Researcher: The target is a RES domain-containing protein from Thermus. What is its site like?

Modeller: It spans helices, strands and loops, with exposed aromatic and aliphatic side chains among several arginines.

Researcher: The target sequence is: MTCWTTWRKGFTSEEGKETALRAYRLVKGTYAQAAFTGRGAALRGGRWNPKGYPAVYASEHLALAVLEWLAYALELPSLEGYVYFRLQVPDDLIAEVEALPVDWRALPHPSSTQDVGRAFLEGKKALALIVPSVLVPEGWNLVLNPRHPAFPEVMVEGPFPLEPDPRLRALWQRTVG

The starting design, a 78-residue minibinder with three helices, is: MTKREQYKEYLESGLQIAGMDSADHLEEYLEEQLSGLEYRVENDPEYAGITEEDLEELREIAAALVAEFRAFEAREAQ

Predicted complex (target, then binder):
């Protein structure tokens, strides 16, 4: 496996100023080499991307990334072999949702949030869209456009092993639940 | 929502698929998930909350989703 741990300074900083937003992407380590294609999102769509539009999702905190995986599992998954990447996205390439649709939290996900994502992905004015998390109040995720010309400007560190606390491992590995 | 309906929604959710880049990954993930659920149906059916017939339906849905992803990959390779 090719290691992504080589540090690359991809952002400009002045003392006391922040120029990039940090986010986390969690994936199975076996597939880490291709973690940024957005192909799965393109297949069926997600809350913020319609079918046919590649999108790469990342979370504001690694804990949120873990919760996002858990929320859509049939059974409590073992996260053995999972890794994460730390991303930094230039602030000036991040857009916010201007008007949050009133039904944005709906399950299943509504067309309204997909329409917001479509405009963002097609417009290519920003590299990433910051969106609220349905799962964690006041939390957010990023939707990155892998087809944006600035996508290579995302600074990527990792992969780093996800090493769950032994108490979480024990819970996830119970044979009867 | 019934447990069956919840599981169908989870299988069809775009968010869990969004973290995957290949049909091989999706197939491995879904087999792990369904195997865990199968164990529960066999060993603690009241807790599982679904029947063996429900599980068979979920396996069919999963297989169809993997097949869709493989077809999508084949089309993109051309």
């Amino acid at each position: 496996m090719t290691c992504w741990t080589t540090w690359r300074k991809g952002f400009t900083s002045e003392e006391g100023k922040e120029t990039a937003l940090r986010a986390y992407r969690l994936v199975k380590g076996t597939y880490a080499q291709a973690a940024f294609t957005g192909r799965g999102a393109a297949l069926r769509g997600g809350r913020w991307n319609p079918k046919g539009y590649p999108a790469v999702y990342a979370s504001e905190h690694l804990a949120l990334a873990v919760l996002e995986w858990l929320a859509y599992a049939l059974e409590l998954p073992s996260l053995e072999g999972y890794v994460y990447f730390r991303l930094q996205v230039p602030d000036d390439l991040i857009a916010e949702v201007e008007a949050l649709p009133v039904d944005w939290r709906a399950l299943p996900h509504p067309s309204s949030t997909q329409d917001v994502g479509r405009a963002f992905l097609e417009g290519k004015k920003a590299l990433a869209l910051i969106v609220p998390s349905v799962l964690v109040p006041e939390g957010w995720n990023l939707v990155l456009n892998p087809r944006h010309p600035a996508f290579p400007e995302v600074m990527v560190e990792g992969p780093f092993p996800l090493e769950p606390d032994p108490r979480l491992r024990a819970l996830w590995q119970r044979t009867v639940g | 929502m019934t447990k069956r309906e919840q599981y169908k929604e989870y299988l069809e959710s775009g968010l869990q698929i969004a973290g995957m880049d290949s049909a091989d990954h999706l197939e491995e993930y879904l087999e792990e998930q369904l195997s865990g659920l199968e164990y529960r149906v066999e060993n603690d059916p009241e807790y599982a909350g679904i029947t063996e017939e429900d599980l068979e339906e979920l396996r069919e849905i999963a297989a169809a989703l993997v097949a869709e992803f493989r077809a999508f990959e084949a089309r993109e390779a051309q």

How are mutations assessed?

Modeller: All structures, and all verdicts on binding, are computed rather than measured. Each round mutates the template, meaning the best binder design so far, and is compared with it.

Researcher: The first round makes Q33H and Y39Q in helix 2. Gln33 hydrogen-bonds to the backbone of target Leu74 and Glu75, while Tyr39 rests against target Thr175 and Val176. What happens?

Modeller: The pair ranks lower and is dropped. Neither new residue keeps a steady contact. Losing those hydrogen bonds may matter, but the two effects cannot be separated.

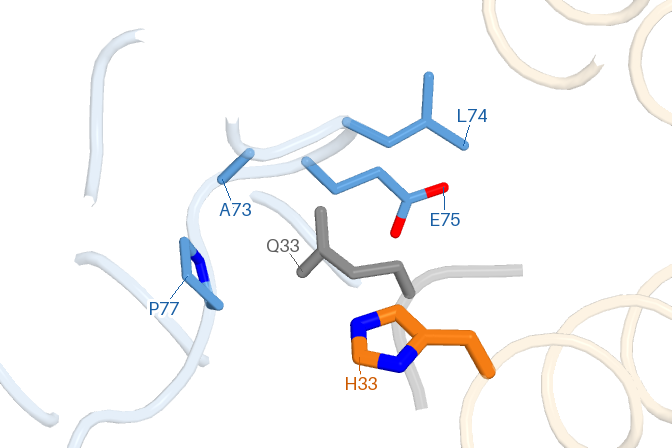
Q33H near target Ala73, Leu74 and Glu75, with the old side chain gray, the new one orange and target residues blue. Each close-up shows one of several predicted models, with close polar atoms joined by dashes; a bond that most other predictions lack is treated as absent in the text.

Researcher: What about E9Y in helix 1, where the glutamate only grazes target Leu107 and Pro108?

Modeller: It is predicted to boost binding and enters the template. Tyr9 lies against both residues and hydrogen-bonds to the backbone and side chain of target His109. A ring tipped with a hydroxyl probably suits this loop's mix of nonpolar and polar groups.

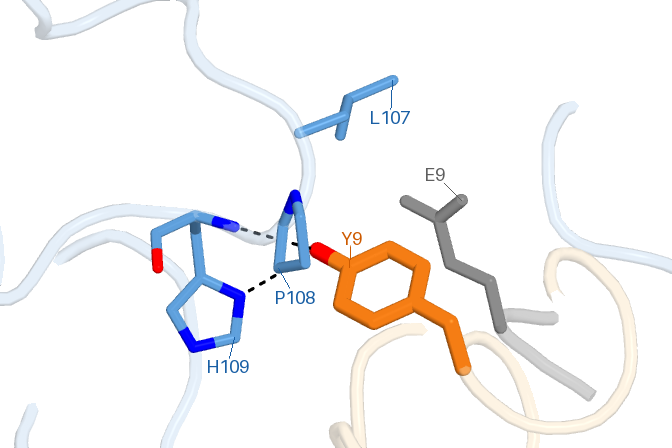
E9Y beside target Leu107, Pro108 and His109.

Researcher: Q33L replaces the glutamine that bonds to the target backbone at Leu74 and Glu75. How does it fare?

Modeller: It is predicted to be severely damaging, so Gln33 stays. Leucine touches target Leu74, but its side chain cannot hydrogen-bond. Since histidine also loses these bonds, glutamine's particular reach and geometry seem important.

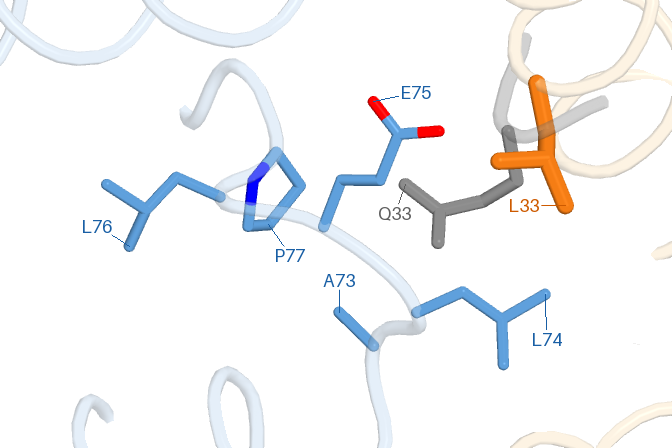
Q33L beside the target loop from Ala73 to Pro77.

Researcher: L65V and E68R come together in helix 3. Binder Leu65 contacts target Arg44, and binder Glu68 forms a salt bridge with it while touching target Leu43.

Modeller: The calculation disfavors them, and neither is kept. Val65 and Arg68 only skim the target. The shorter side chain and the reversed charge could each loosen the hold on Arg44.

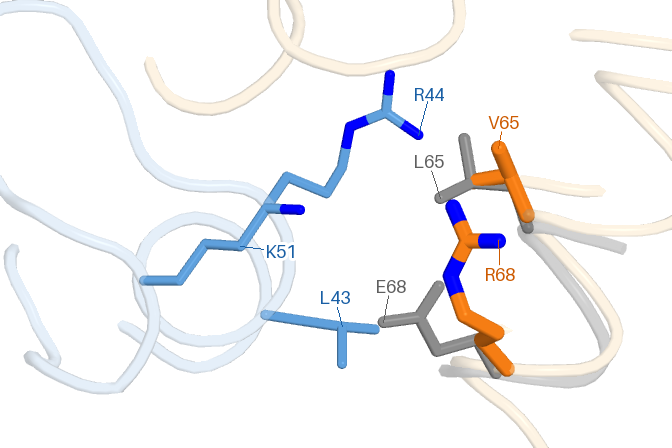
L65V and E68R near target Leu43, Arg44 and Lys51.

Researcher: And D24S in helix 2? Asp24 touches target Tyr31 and hydrogen-bonds to it through its own backbone.

Modeller: It is predicted to be tolerated, leaving the template unchanged. Ser24 still touches Tyr31 without the hydrogen bond, which suggests that bond contributes little.

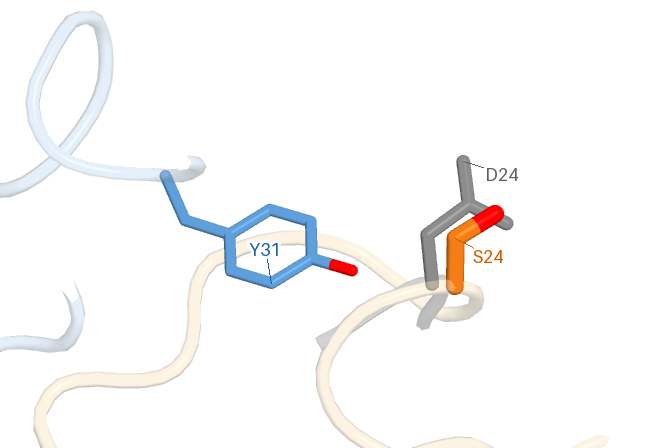
D24S beside target Tyr31.

Researcher: Y10A removes a helix 1 ring that sits against target Tyr72 and Leu74. What follows?

Modeller: The design ranks about level and is not adopted. Ala10 still reaches target Tyr72, and binder Leu34 picks up contact with target Leu74, perhaps compensating for the ring.

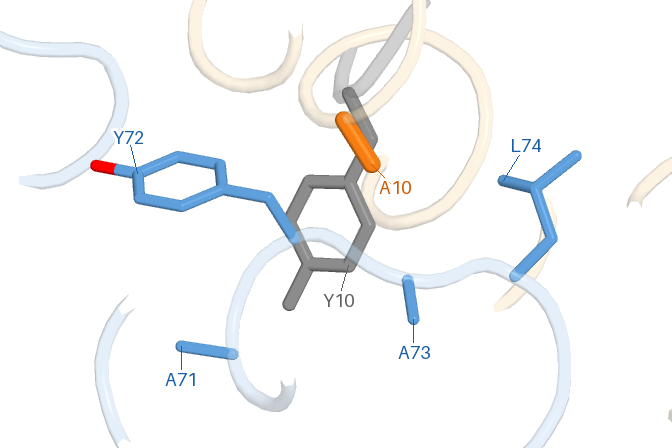
Y10A near target Tyr72 and Leu74.

Researcher: E32D shortens a helix 2 glutamate that only brushes target Lys28. Does it matter?

Modeller: Predicted binding is much the same, so Glu32 stays. Asp32 gains a salt bridge and a backbone hydrogen bond with target Arg174. Such pairings compete with water, which may explain the lack of benefit.

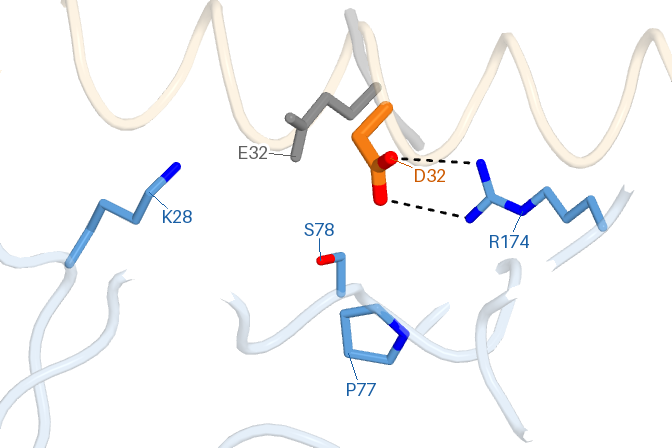
E32D with target Lys28 and Arg174.

Researcher: E28M and E32L make two helix 2 acids nonpolar. Glu28 has a salt bridge to target Lys28 and a hydrogen bond to target Tyr31, while Glu32 is marginal.

Modeller: The pair is predicted to be tolerated, but is not carried forward. Met28 hardly reaches Tyr31, Leu32 has no lasting contact, and the binder shifts. New contacts, including binder Ser13 with target Tyr72, may offset the losses.

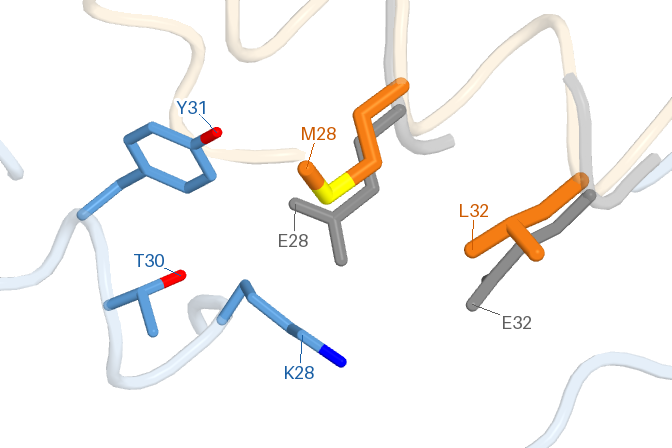
E28M and E32L near target Lys28, Thr30 and Tyr31.

Researcher: Next are L11M in helix 1 and L34R in helix 2. Leu11 leans on target Leu74, which Leu34 touches lightly.

Modeller: This design is predicted to bind worse and is set aside. Neither replacement holds a target contact, and binder Met20 loses target Trp69. Reduced nonpolar cover around Leu74 is a plausible cause, though neither mutation is isolated.

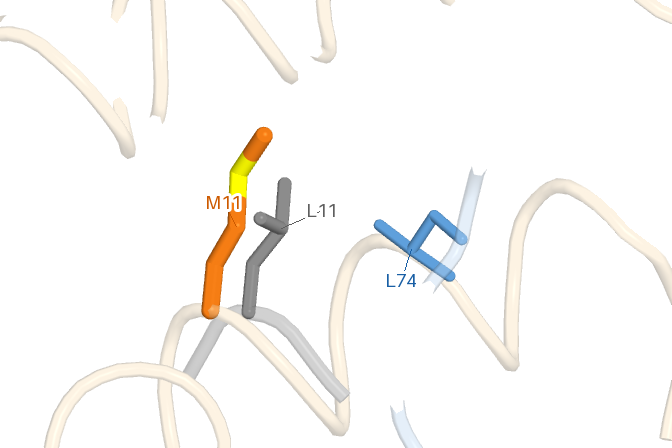
L11M beside target Leu74.

Researcher: What of E73Y in helix 3, where the glutamate forms a salt bridge with target Arg39?

Modeller: The calculation favors it, and it joins E9Y in the template. Tyr73 lies along Arg39 and hydrogen-bonds to its backbone. The binder also repositions, and its Glu12 gains a salt bridge to target Arg44. Arginine offers a broad surface to a ring, but the benefit may partly reflect the new placement.

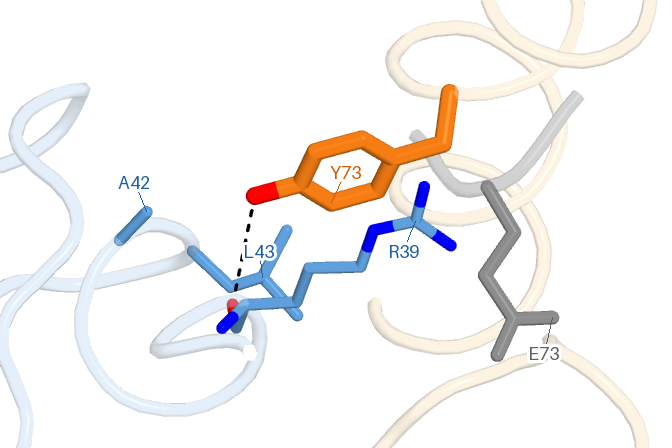
E73Y with target Arg39, Ala42 and Leu43.

Researcher: Now E28D is paired with E68R. Binder Glu28 hydrogen-bonds to target Tyr31, and binder Glu68 forms salt bridges with target Arg44 and Lys51.

Modeller: Together they are predicted to diminish binding, so the template stands. Asp28 keeps the hydrogen bond and adds a salt bridge to target Lys28. Arg68 loses its position's bridges and puts positive charge beside Lys51. That repulsion is a likely contributor, although E68R never appears alone.

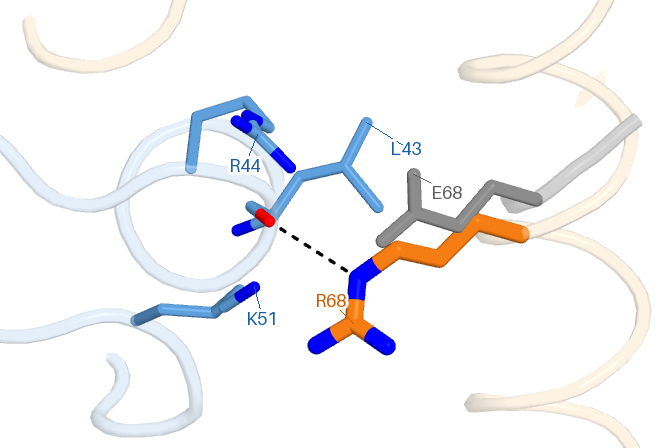
E68R near target Leu43, Arg44 and Lys51.

Researcher: And I17L with E28D? Ile17, ending helix 1, touches target Glu68 and Trp69, and its backbone bonds to target Arg25. Glu28 again bonds to target Tyr31.

Modeller: The combination ranks higher, and both mutations enter the template. Those contacts persist, and Leu17 also reaches target Tyr72. Leucine's different branching may fit this aromatic patch better, but the credit belongs to the pair.

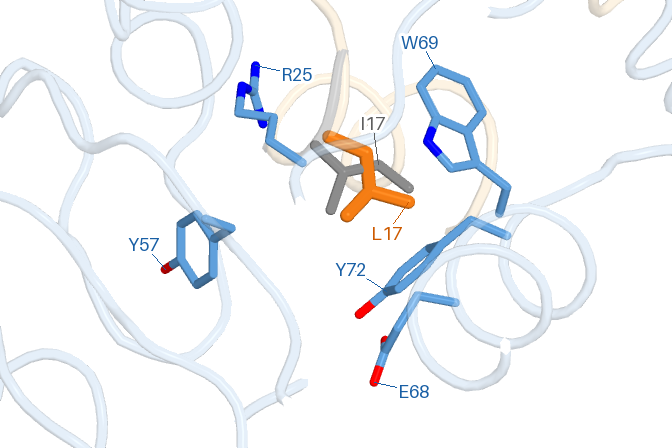
I17L among target Arg25, Tyr57, Glu68, Trp69 and Tyr72.

Researcher: F69M changes a helix 3 ring that contacts target Arg39 and Leu43. How does it compare?

Modeller: It ranks about equally, and Phe69 is retained. Met69 keeps only the Leu43 contact, so a flexible nonpolar side chain seems sufficient here.

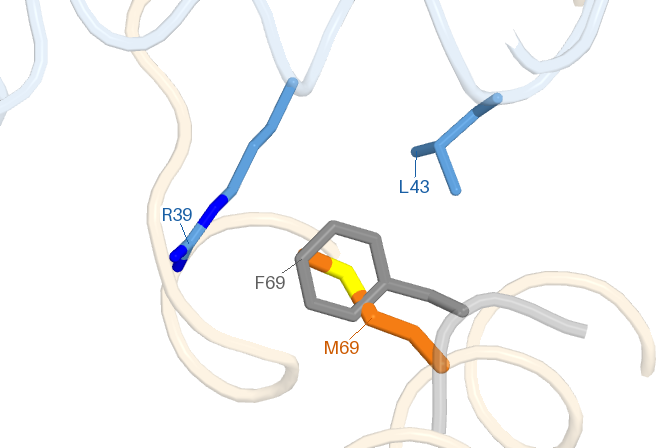
F69M beside target Arg39 and Leu43.

Researcher: What if M20A accompanies F69M? Met20, in the loop after helix 1, touches target Gly40, and its backbone bonds to target Ala34 and Thr37.

Modeller: The calculation is essentially indifferent, and neither is adopted. Ala20 touches target Tyr31 instead, while Met69 keeps both of phenylalanine's partners. Binder Asp21 gains hydrogen bonds to Thr37, so the loop may compensate by rearranging.

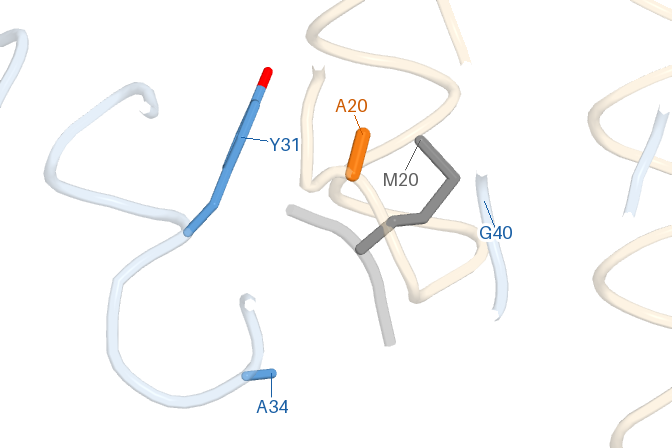
M20A near target Tyr31, Ala34 and Gly40.

Researcher: D21F is in the same loop. Asp21 touches target Thr37 and holds target Arg39 by a salt bridge and a backbone hydrogen bond.

Modeller: It is predicted to be damaging and is discarded. Phe21 keeps the backbone bond and contacts target Ala34 and Thr37, but the salt bridge disappears. The added nonpolar contact apparently cannot replace that charge pairing.

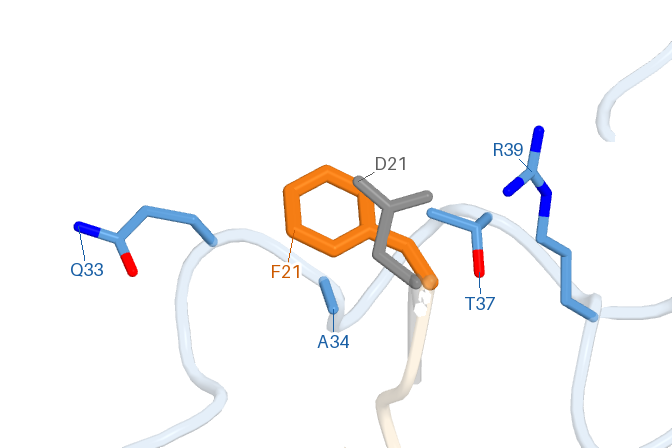
D21F with target Ala34, Thr37 and Arg39.

Researcher: E32D returns on the current template, where Glu32 lies against target Lys28 and forms a salt bridge with it. What happens here?

Modeller: Again it is predicted to be tolerated, and the template is unchanged. Asp32 preserves the bridge, suggesting that either length of acid serves.

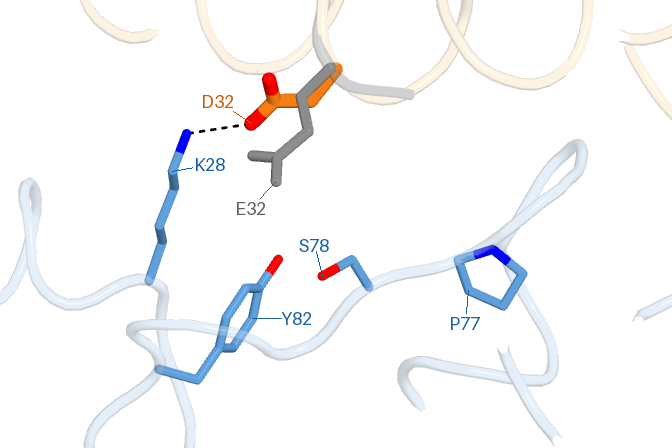
E32D near target Lys28, Pro77, Ser78 and Tyr82.

Researcher: Y9L replaces the tyrosine that touches target Tyr72, Leu107 and Pro108 and hydrogen-bonds to target His109. What is the result?

Modeller: It ranks lower, so Tyr9 stays. Leu9 contacts only Pro108. With glutamate and leucine both ranking below tyrosine, the position probably benefits from the ring's reach together with its hydroxyl.

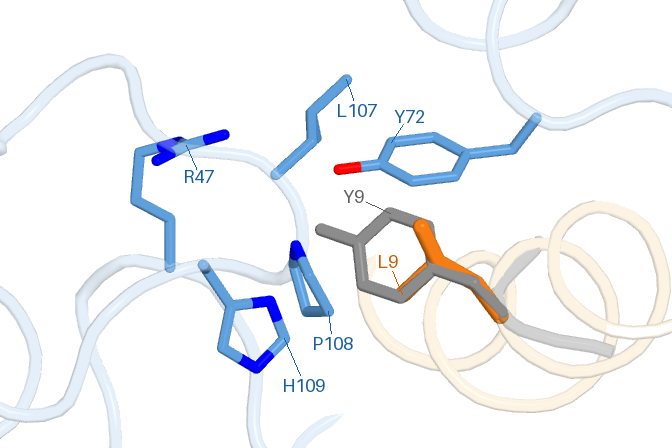
Y9L with target Tyr72, Leu107, Pro108 and His109.

Researcher: Which design is best overall?

Modeller: The one carrying E9Y, I17L, E28D and E73Y. It ranks far higher than the start, and its interface is predicted with confidence. Its sequence is: MTKREQYKYYLESGLQLAGMDSADHLEDYLEEQLSGLEYRVENDPEYAGITEEDLEELREIAAALVAEFRAFYAREAQ

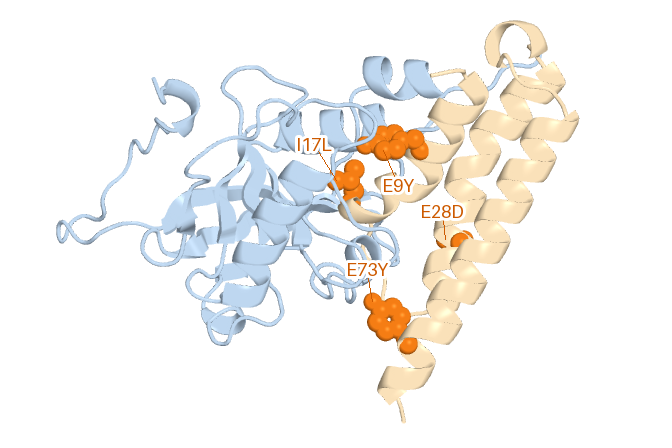
The final complex, with the target pale blue, the binder pale orange and side chains that differ from the start as orange spheres.

Researcher: What does this target want from a binder?

Modeller: The predictions favor tyrosine at binder position 9, against the target loop from Leu107 to His109, and at position 73, along target Arg39. They also favor, as a pair, Leu17 against target Trp69 and Tyr72, and Asp28 bonded to target Tyr31.

Acids appear preferred at binder positions 21 and 68, facing target Arg39 and Arg44. Leucines at binder positions 11 and 65 cover target Leu74 and Leu43, although the evidence for 11, 65 and 68 comes from paired mutations. Binder Gln33 is strongly favored over leucine where compared, even though it shows no steady contact in the final model. Binder positions 10, 20, 24, 32 and 69 are more forgiving.

The calculations argue against placing positive charge near target Arg44 and Lys51, and against swapping binder Tyr9, Asp21 or Gln33 for purely nonpolar side chains.